Antibody variants against a helix-turn-helix protein from Coriobacteriia

The surface that this antibody covered was a patch of helices and adjoining loops on a helix-turn-helix protein from Coriobacteriia, with charged and polar side chains lying among aromatic and small nonpolar ones. All the structures and effects described here came from computation on the modelled interface, and none from experiment.

The target, possibly one domain of a larger protein: MNHADLIVARIERARQDRGISVAELARRMGVDRKRLWYVLNGQRSMRVDEFVRLCAVLNMGLGCFLTKEMATELAEARKRTVEEYGTGEPLAPLWFQ

The starting antibody Fv: VH: QVQLQESGPGLVKPSETLSLTCTVSGFSIREGQWHWVRQAPGKGLEWLGVINAVSNSFYNTPFTSRLTISVDTSKNQFSLKLSSVTAADTAVYYCARMDPDEVDHWGQGTLVTVSS VL: EIVLTQSPDFQSVTPKEKVTITCRASQSIGSNLHWYQQKPDQSPKLLIKHASTLVSGIPSRFSGSGSGTDFTLTINSLEAEDAATYYCQQNHRVPYTFGQGTKLEIK

A model of the two together, with the target as the first chain:
Amino acid sequence: MNHADLIVARIERARQDRGISVAELARRMGVDRKRLWYVLNGQRSMRVDEFVRLCAVLNMGLGCFLTKEMATELAEARKRTVEEYGTGEPLAPLWFQ
Amino acid sequence: QVQLQESGPGLVKPSETLSLTCTVSGFSIREGQWHWVRQAPGKGLEWLGVINAVSNSFYNTPFTSRLTISVDTSKNQFSLKLSSVTAADTAVYYCARMDPDEVDHWGQGTLVTVSS
Amino acid sequence: EIVLTQSPDFQSVTPKEKVTITCRASQSIGSNLHWYQQKPDQSPKLLIKHASTLVSGIPSRFSGSGSGTDFTLTINSLEAEDAATYYCQQNHRVPYTFGQGTKLEIK
């Protein structure tokens, strides 16, 4: 499962766990219900603006979509960026929630 | 044109694993949600679980500890494994594509008997 | 879990009469209720989707109504071929569930 599939899978699981219907979620997002059904089932690609709206409605932070290994790799990449390009301060991981 | 066909052993011993495969033809397995439903003799329909195009799966509550649904995209198949079976798992097992915005498709069903 | 309770469990009906089968959900499911017909030794067949939308190829004597918690399948002018067991099914939220079934026989 690639990372894009992981994102879709975790959003759909969150929707199911919260008991929100696809129709209700579509209404809150202002998108077509049929399209959202296909997006959440992996049959249509999720758009970046839809991702942001889904996270907002479902109250999901970026940390919800990372594995432990990915969070570690990204923290190391962030550290290398700071070391190479300046004295910026470390940020708390956004995906922690 | 879409056809679903269940296959697997018709007899399984108690405590062993029931294993079934559904072969999908005429349609890409990547383009649907794929369900398993069973029916004990003389009883009603019981939904077991679903797997979608990103391999996200959901199982009915009594089966969460012993049911696995998986997809083999190279063979255009999805499968069911039910561990630790008892006589209560004797049923006709159906595979299905049950997306209400699309045409419904069901296999013909296969009887699996759990007996010593 | 959303429990679907059908009524009646069994009904014997004279040909040409109107048949009504009800399905009550334990919580609101909007219009996410679907009706299936199953004849002996056959796979279930979808009749009505989204509570009221007749599936292509299903005779127009079948209709569905309702939303929220109370749903009805109606067969106007019953025919002999309609002897079957009928199930409601919800896909509002996992686990998806079926009603216990309504067996319909012809007098």
């Amino acid at each position: 499962m690639n990372h894009a599939d992981l994102i879709v899978a975790r959003i759909e699981r969150a929707r199911q766990d919260r008991g929100i219907s696809v129709a209700e979620l579509a209404r809150r997002m202002g998108v077509d219900r049929k399209r959202l059904w296909y997006v959440l089932n992996g049959q249509r690609s999720m758009r970046v603006d839809e991702f942001v709206r889904l996270c907002a409605v479902l109250n999901m932070g970026l940390g919800c979509f990372l594995t432990k290994e990915m969070a570690t790799e990204l923290a190391e990449a962030r550290k290398r960026t700071v070391e190479e390009y300046g004295t910026g301060e470390p940020l708390a991981p956004l995906w922690f929630q | 044109q879409v056809q679903l066909q269940e296959s697997g052993p018709g007899l399984v011993k108690p405590s062993e694993t029931l294993s079934l495969t559904c072969t999908v033809s005429g349609f890409s397995i990547r383009e649907g949600q794929w369900h398993w439903v069973r029916q004990a003799p003389g009883k009603g329909l019981e939904w077991l679980g679903v797997i979608n195009a990103v391999s996200n799966s959901f199982y009915n509550t009594p089966f969460t500890s012993r049911l696995t649904i998986s997809v083999d995209t190279s063979k255009n198949q999805f499968s069911l494994k039910l561990s630790s079976v008892t006589a209560a798992d004797t049923a006709v097992y159906y595979c299905a594509r049950m997306d209400p915005d699309e045409v419904d498709h069901w296999g013909q069903g296969t009887l699996v008997t759990v007996s010593s | 879990e959303i429990v679907l309770t059908q009524s009646p469990d069994f009904q014997s009906v004279t040909p040409k009469e109107k048949v009504t089968i009800t399905c009550r959900a334990s919580q609101s499911i909007g219009s996410n209720l679907h009706w299936y017909q199953q004849k002996p030794d056959q796979s279930p067949k979808l009749l009505i989707k989204h509570a009221s939308t007749l599936v292509s190829g299903i005779p127009s004597r079948f209709s569905g109504s309702g939303s929220g918690t109370d749903f009805t399948l109606t067969i106007n002018s019953l025919e002999a071929e309609d002897a079957a067991t009928y199930y409601c099914q919800q896909n509002h939220r996992v686990p998806y569930t079926f009603g216990q079934g309504t067996k319909l026989e012809i007098k």

Antibody residues are marked heavy or light and numbered sequentially along each chain, and unmarked residues belong to the target. Each trial was made from, and compared with, the baseline: the best design up to that point, initially the starting Fv.

1. Heavy N52Q, in CDR-H2, was predicted to weaken binding greatly. The asparagine had rested against N41, and with glutamine the antibody could no longer be placed reliably on the target. Both side chains end in an amide, so the extra methylene was the likely problem, perhaps because space beside N41 was limited.

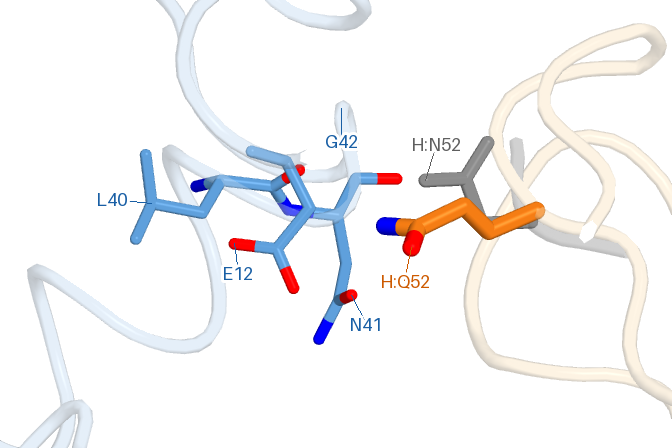
Heavy N52Q is overlaid on the baseline pose, with the old side chain gray, the new one orange, and target E12, L40, N41 and G42 blue. The close-ups each come from a single predicted structure, whose polar contacts are dashed; the discussion ignores those that don't recur across predictions.

2. Further along CDR-H2, heavy F58Q sharply weakened predicted binding. The phenylalanine had lain across E12, R13 and Q16 on one target helix, whereas the variant had no dependable pose. Those residues have polar tips but hydrocarbon stems, which probably suited a broad ring better than a flexible amide.

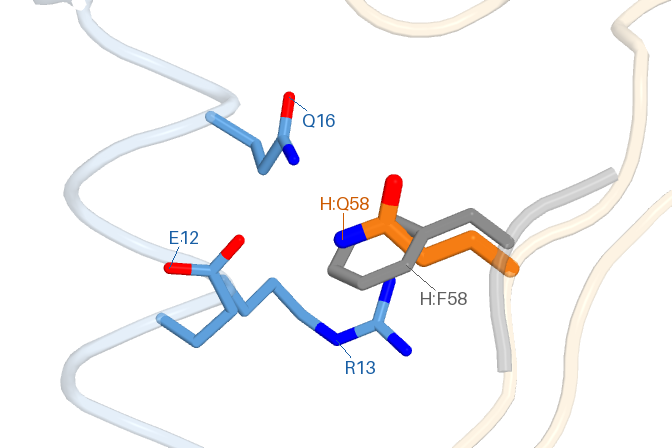
Heavy F58Q is overlaid on the baseline pose beside target E12, R13 and Q16.

3. With heavy G32Q, in CDR-H1, binding was predicted to become much weaker. The glycine had only grazed Q43, yet replacing it left the complex uncertain. So light a contact explained little. Glycine may have been needed for its small size or for the backbone shapes it allows.

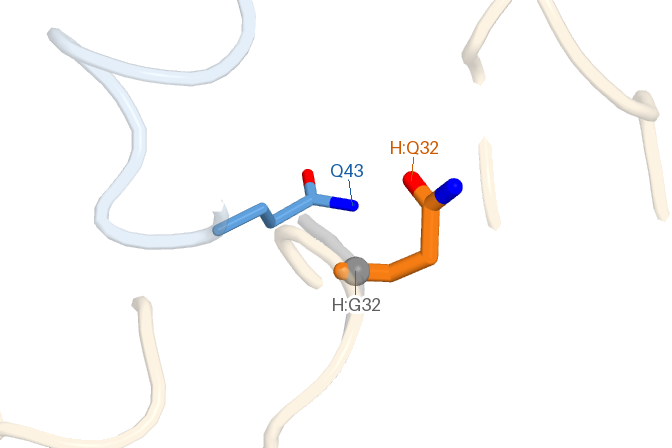
Heavy G32Q is superimposed on the baseline pose near target Q43.

4. Next door, heavy E31I was predicted to weaken binding severely. The glutamate had hydrogen-bonded to Q43 through its backbone, and the variant gave no trustworthy arrangement. Isoleucine has the same backbone atoms, so the effect may have been indirect, with a branched, nonpolar side chain disturbing the loop or removing a useful charge.

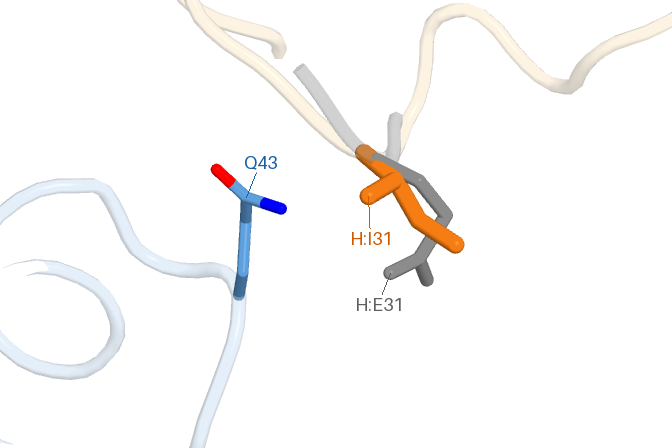
Heavy E31I is superimposed on the baseline pose alongside target Q43.

5. Heavy S55K, in CDR-H2, left predicted binding about the same. Serine had just brushed M1, and lysine made no lasting contact with the target. The added length and charge apparently found neither a partner nor an obstacle, and the starting design remained the baseline.

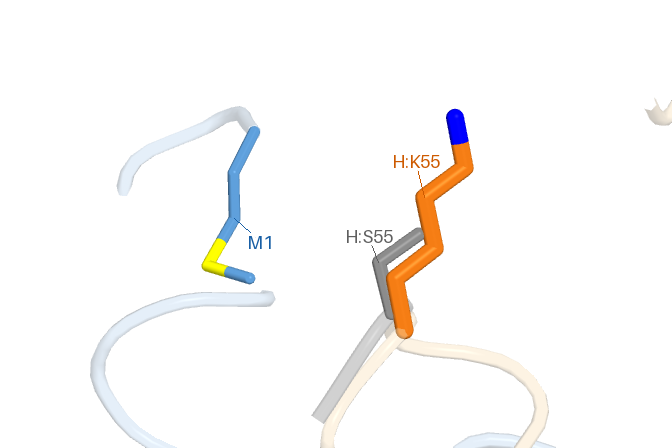
Heavy S55K is shown with target M1.

6. In CDR-H3, heavy E102M brought a large predicted weakening of binding. The glutamate had formed a hydrogen bond with Y38, and no clear pose emerged with methionine. A carboxylate is a good acceptor for a tyrosine hydroxyl, so the loss of that chemistry, or of the charge itself, was a plausible cause.

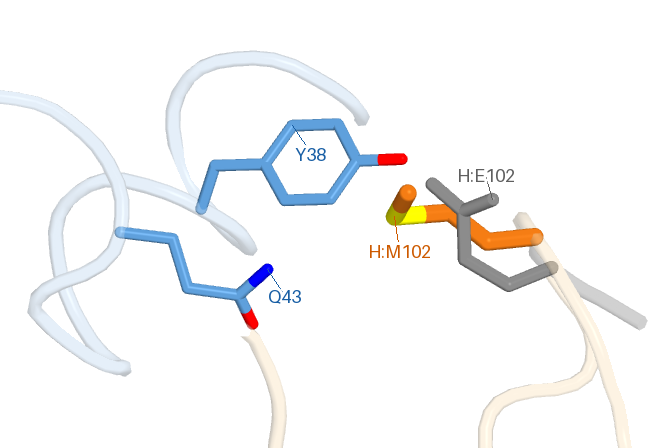
Heavy E102M is laid over the baseline pose near target Y38 and Q43.

7. Heavy N56G + light R93S, in CDR-H2 and CDR-L3, were together predicted to weaken binding greatly. Heavy N56 had sat against A9 and hydrogen-bonded to its backbone and to R13, while light R93 had leaned on G19. The variant could not be positioned with confidence. Shortening both side chains probably stripped away useful contact, though the trial could not apportion the loss.

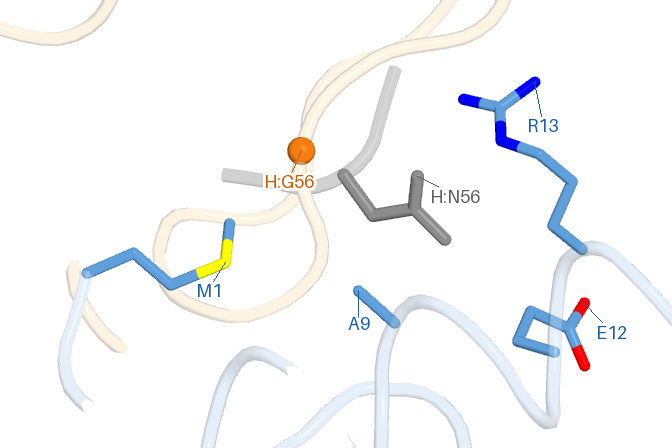
Heavy N56G is laid over the baseline pose among target M1, A9, E12 and R13.

8. Pairing heavy F58L + light V94S made predicted binding far weaker. The ring of heavy F58 had covered E12, R13 and Q16, and light V94, in CDR-L3, had met Q16 through packing and a backbone hydrogen bond. No reliable complex remained. Both mutations removed nonpolar bulk around Q16, which may have mattered, but leucine was never tested alone.

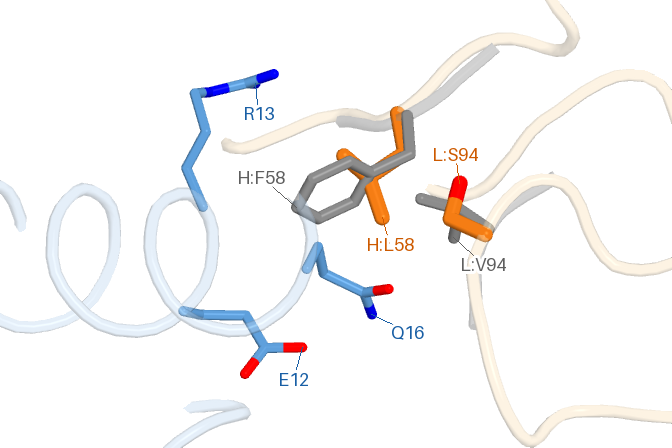
Heavy F58L + light V94S are overlaid on the baseline pose with target E12, R13 and Q16.

9. Heavy V54I, in CDR-H2, was predicted to strengthen binding and became the baseline. Valine had touched D5, V8 and A9. Isoleucine kept those contacts and reached G42, suggesting that its extra carbon filled space between the target's first helix and that loop. Elsewhere, heavy D99 gained a hydrogen bond to Y38. In exchange, heavy A53 stopped packing against G42, and the hydrogen bonds from heavy E31 to Q43 and from heavy N56 to the A9 backbone disappeared.

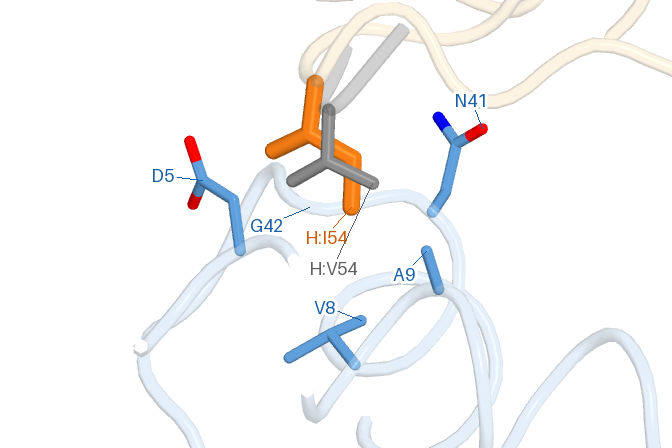
Heavy V54I is shown among target D5, V8, A9, N41 and G42.

10. In CDR-L3, light R93I strengthened predicted binding and was carried forward. Both side chains lay against G19, so the contacts alone did not explain the gain. Glycine leaves the target's backbone exposed, and a compact nonpolar group may have settled there more readily than a long, charged one.

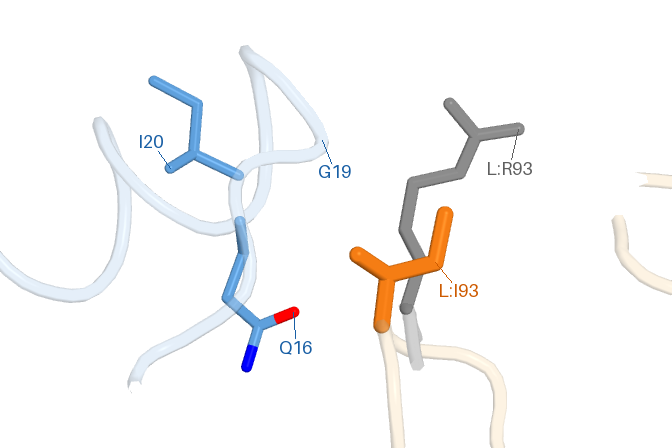
Light R93I appears beside target Q16, G19 and I20.

11. Heavy S57T, in CDR-H2, made no appreciable difference to predicted binding and was not kept. Serine and threonine each hydrogen-bonded to R13 through the backbone, an interaction that seemed indifferent to the added methyl group.

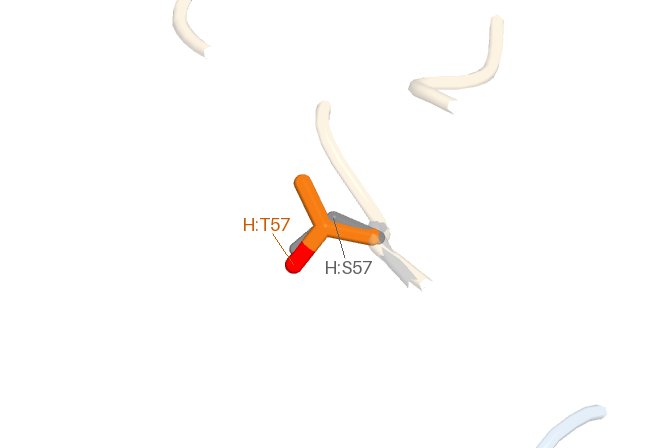
Heavy S57T is shown with no target residue close enough to be drawn.

12. Heavy G32A + heavy A53V, in CDR-H1 and CDR-H2, were predicted to weaken binding and were set aside. In the baseline, both positions made backbone hydrogen bonds to N41. Afterwards those bonds were gone: heavy A32 only skimmed Q43 and heavy V53 rested on G42, although heavy E31 regained its backbone bond to Q43. The added bulk may have eased the loops away from N41, but neither mutation could be singled out.

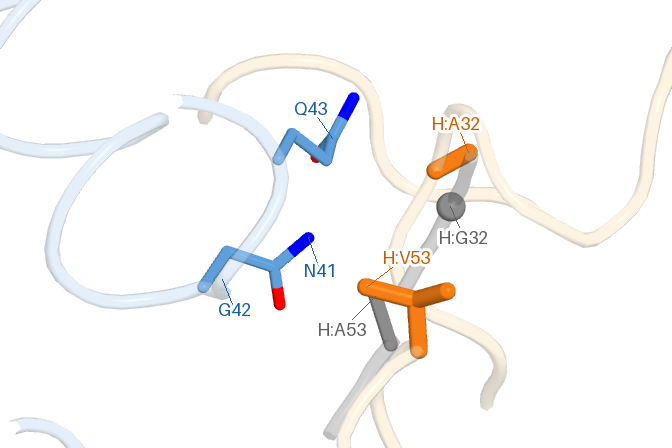
Heavy G32A + heavy A53V appear with target N41, G42 and Q43.

13. Predicted binding held roughly level with heavy N52S, and the baseline stood. Serine packed against N41 as asparagine had, while heavy Q33 lost its hydrogen bond to that residue. Taken with the glutamine in trial 1, this suggested a position that tolerated a shorter side chain much better than a longer one.

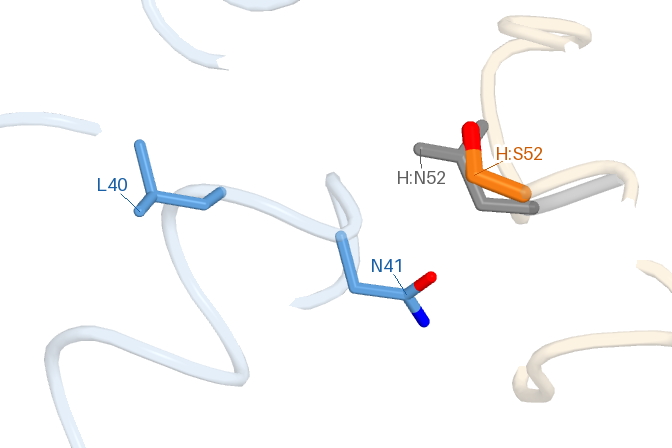
Heavy N52S is shown next to target L40 and N41.

14. Light N32D, in CDR-L1, was predicted to strengthen binding, and it joined the baseline. Asparagine had made no consistent target contact, and aspartate made only a glancing one with S21, too little to explain the result. Attraction between the new negative charge and nearby R33 was a reasonable inference.

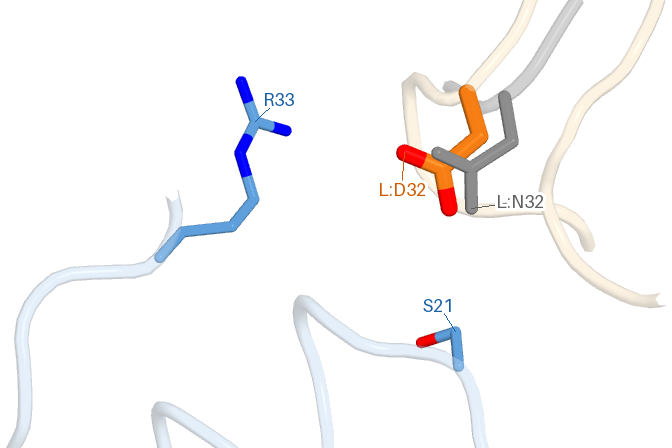
Light N32D is shown near target S21 and R33.

15. Within CDR-H3, heavy D101E + heavy V103I gave stronger predicted binding, and both were retained. The glutamate preserved the aspartate's salt bridge with R33 and its packing against W37. Heavy position 103 had no steady target contact before or after, and heavy A53 lost its backbone bond to N41. A longer acid may have reached R33 more comfortably, or isoleucine may have supported the loop, but the contacts did not settle which mutation helped.

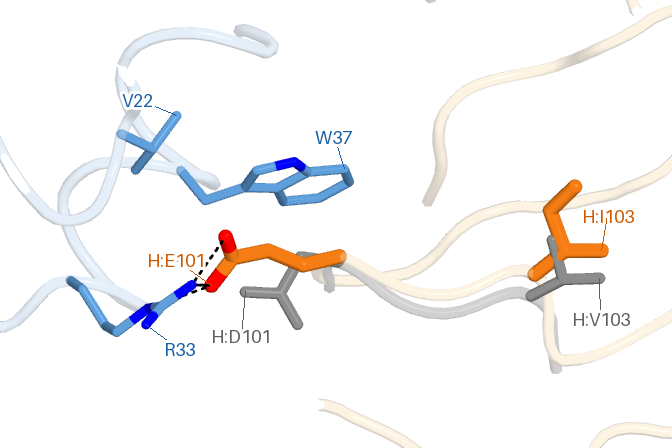
Heavy D101E + heavy V103I appear with target V22, R33 and W37.

16. With light S52T, in CDR-L2, predicted binding was essentially unchanged, so serine stayed. Neither residue engaged the target in a sustained way, which probably left the extra methyl group little to influence.

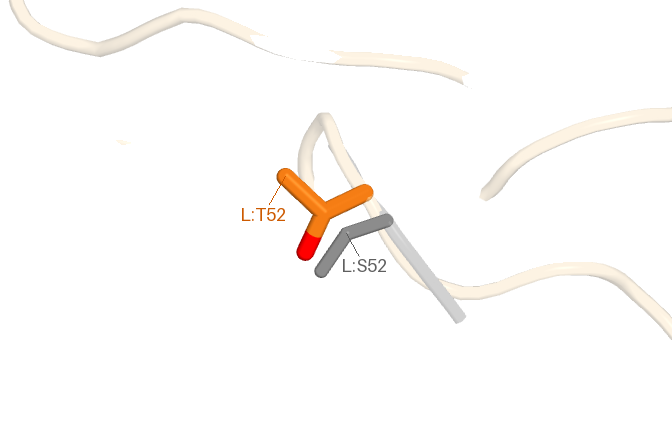
Light S52T appears without any target residue near enough to be drawn.

17. Heavy N56H, in CDR-H2, was predicted to weaken binding and was not adopted. Histidine still lay against A9 but lacked the asparagine's hydrogen bond to R13. Neighbouring heavy S57 also lost its backbone bond to R13, while heavy A53 recovered its bond to N41. The bulkier ring probably disrupted the way this loop held the arginine.

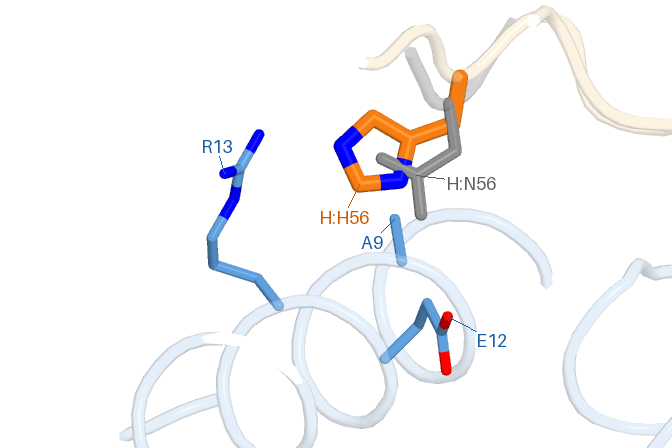
Heavy N56H is shown beside target A9, E12 and R13.

The best design overall came from trial 15 and carried heavy V54I + heavy D101E + heavy V103I + light N32D + light R93I. Its interface was modelled with confidence, and it was predicted to bind far more strongly than the start.

Its sequence: VH: QVQLQESGPGLVKPSETLSLTCTVSGFSIREGQWHWVRQAPGKGLEWLGVINAISNSFYNTPFTSRLTISVDTSKNQFSLKLSSVTAADTAVYYCARMDPEEIDHWGQGTLVTVSS VL: EIVLTQSPDFQSVTPKEKVTITCRASQSIGSDLHWYQQKPDQSPKLLIKHASTLVSGIPSRFSGSGSGTDFTLTINSLEAEDAATYYCQQNHIVPYTFGQGTKLEIK

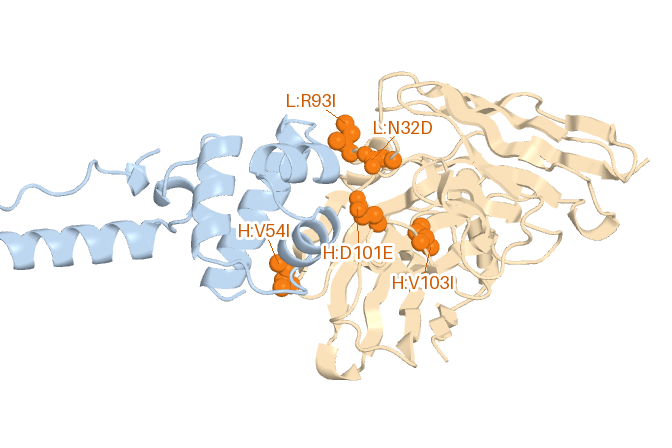
The whole final complex is shown with the target pale blue, the antibody pale orange, and the side chains that differ from the start as orange spheres.

So what did this target want from a binder? Along its first helix, the predictions favored isoleucine at heavy 54 against D5, V8 and nearby G42, an aromatic ring at heavy 58 across E12, R13 and Q16, and asparagine at heavy 56, which held R13 together with the heavy S57 backbone. Beside these, they favored a branched nonpolar residue at light 93 over G19, with light V94 meeting Q16.

Around R33, the predictions favored acids: both heavy E101 and light D32 formed salt bridges with it in the final model. Heavy M98, heavy D99 and heavy P100 between them covered W37 and Y38, and heavy Q33 contacted W37 and N41, although these positions were never varied. Near N41, small residues fared best, namely glycine at heavy 32 and asparagine or serine at heavy 52.

The changes to avoid, by the same predictions, were added bulk at heavy 32 or heavy 52, loss of the ring at heavy 58 or the amide at heavy 56, and nonpolar replacements for the glutamates at heavy 31 and heavy 102.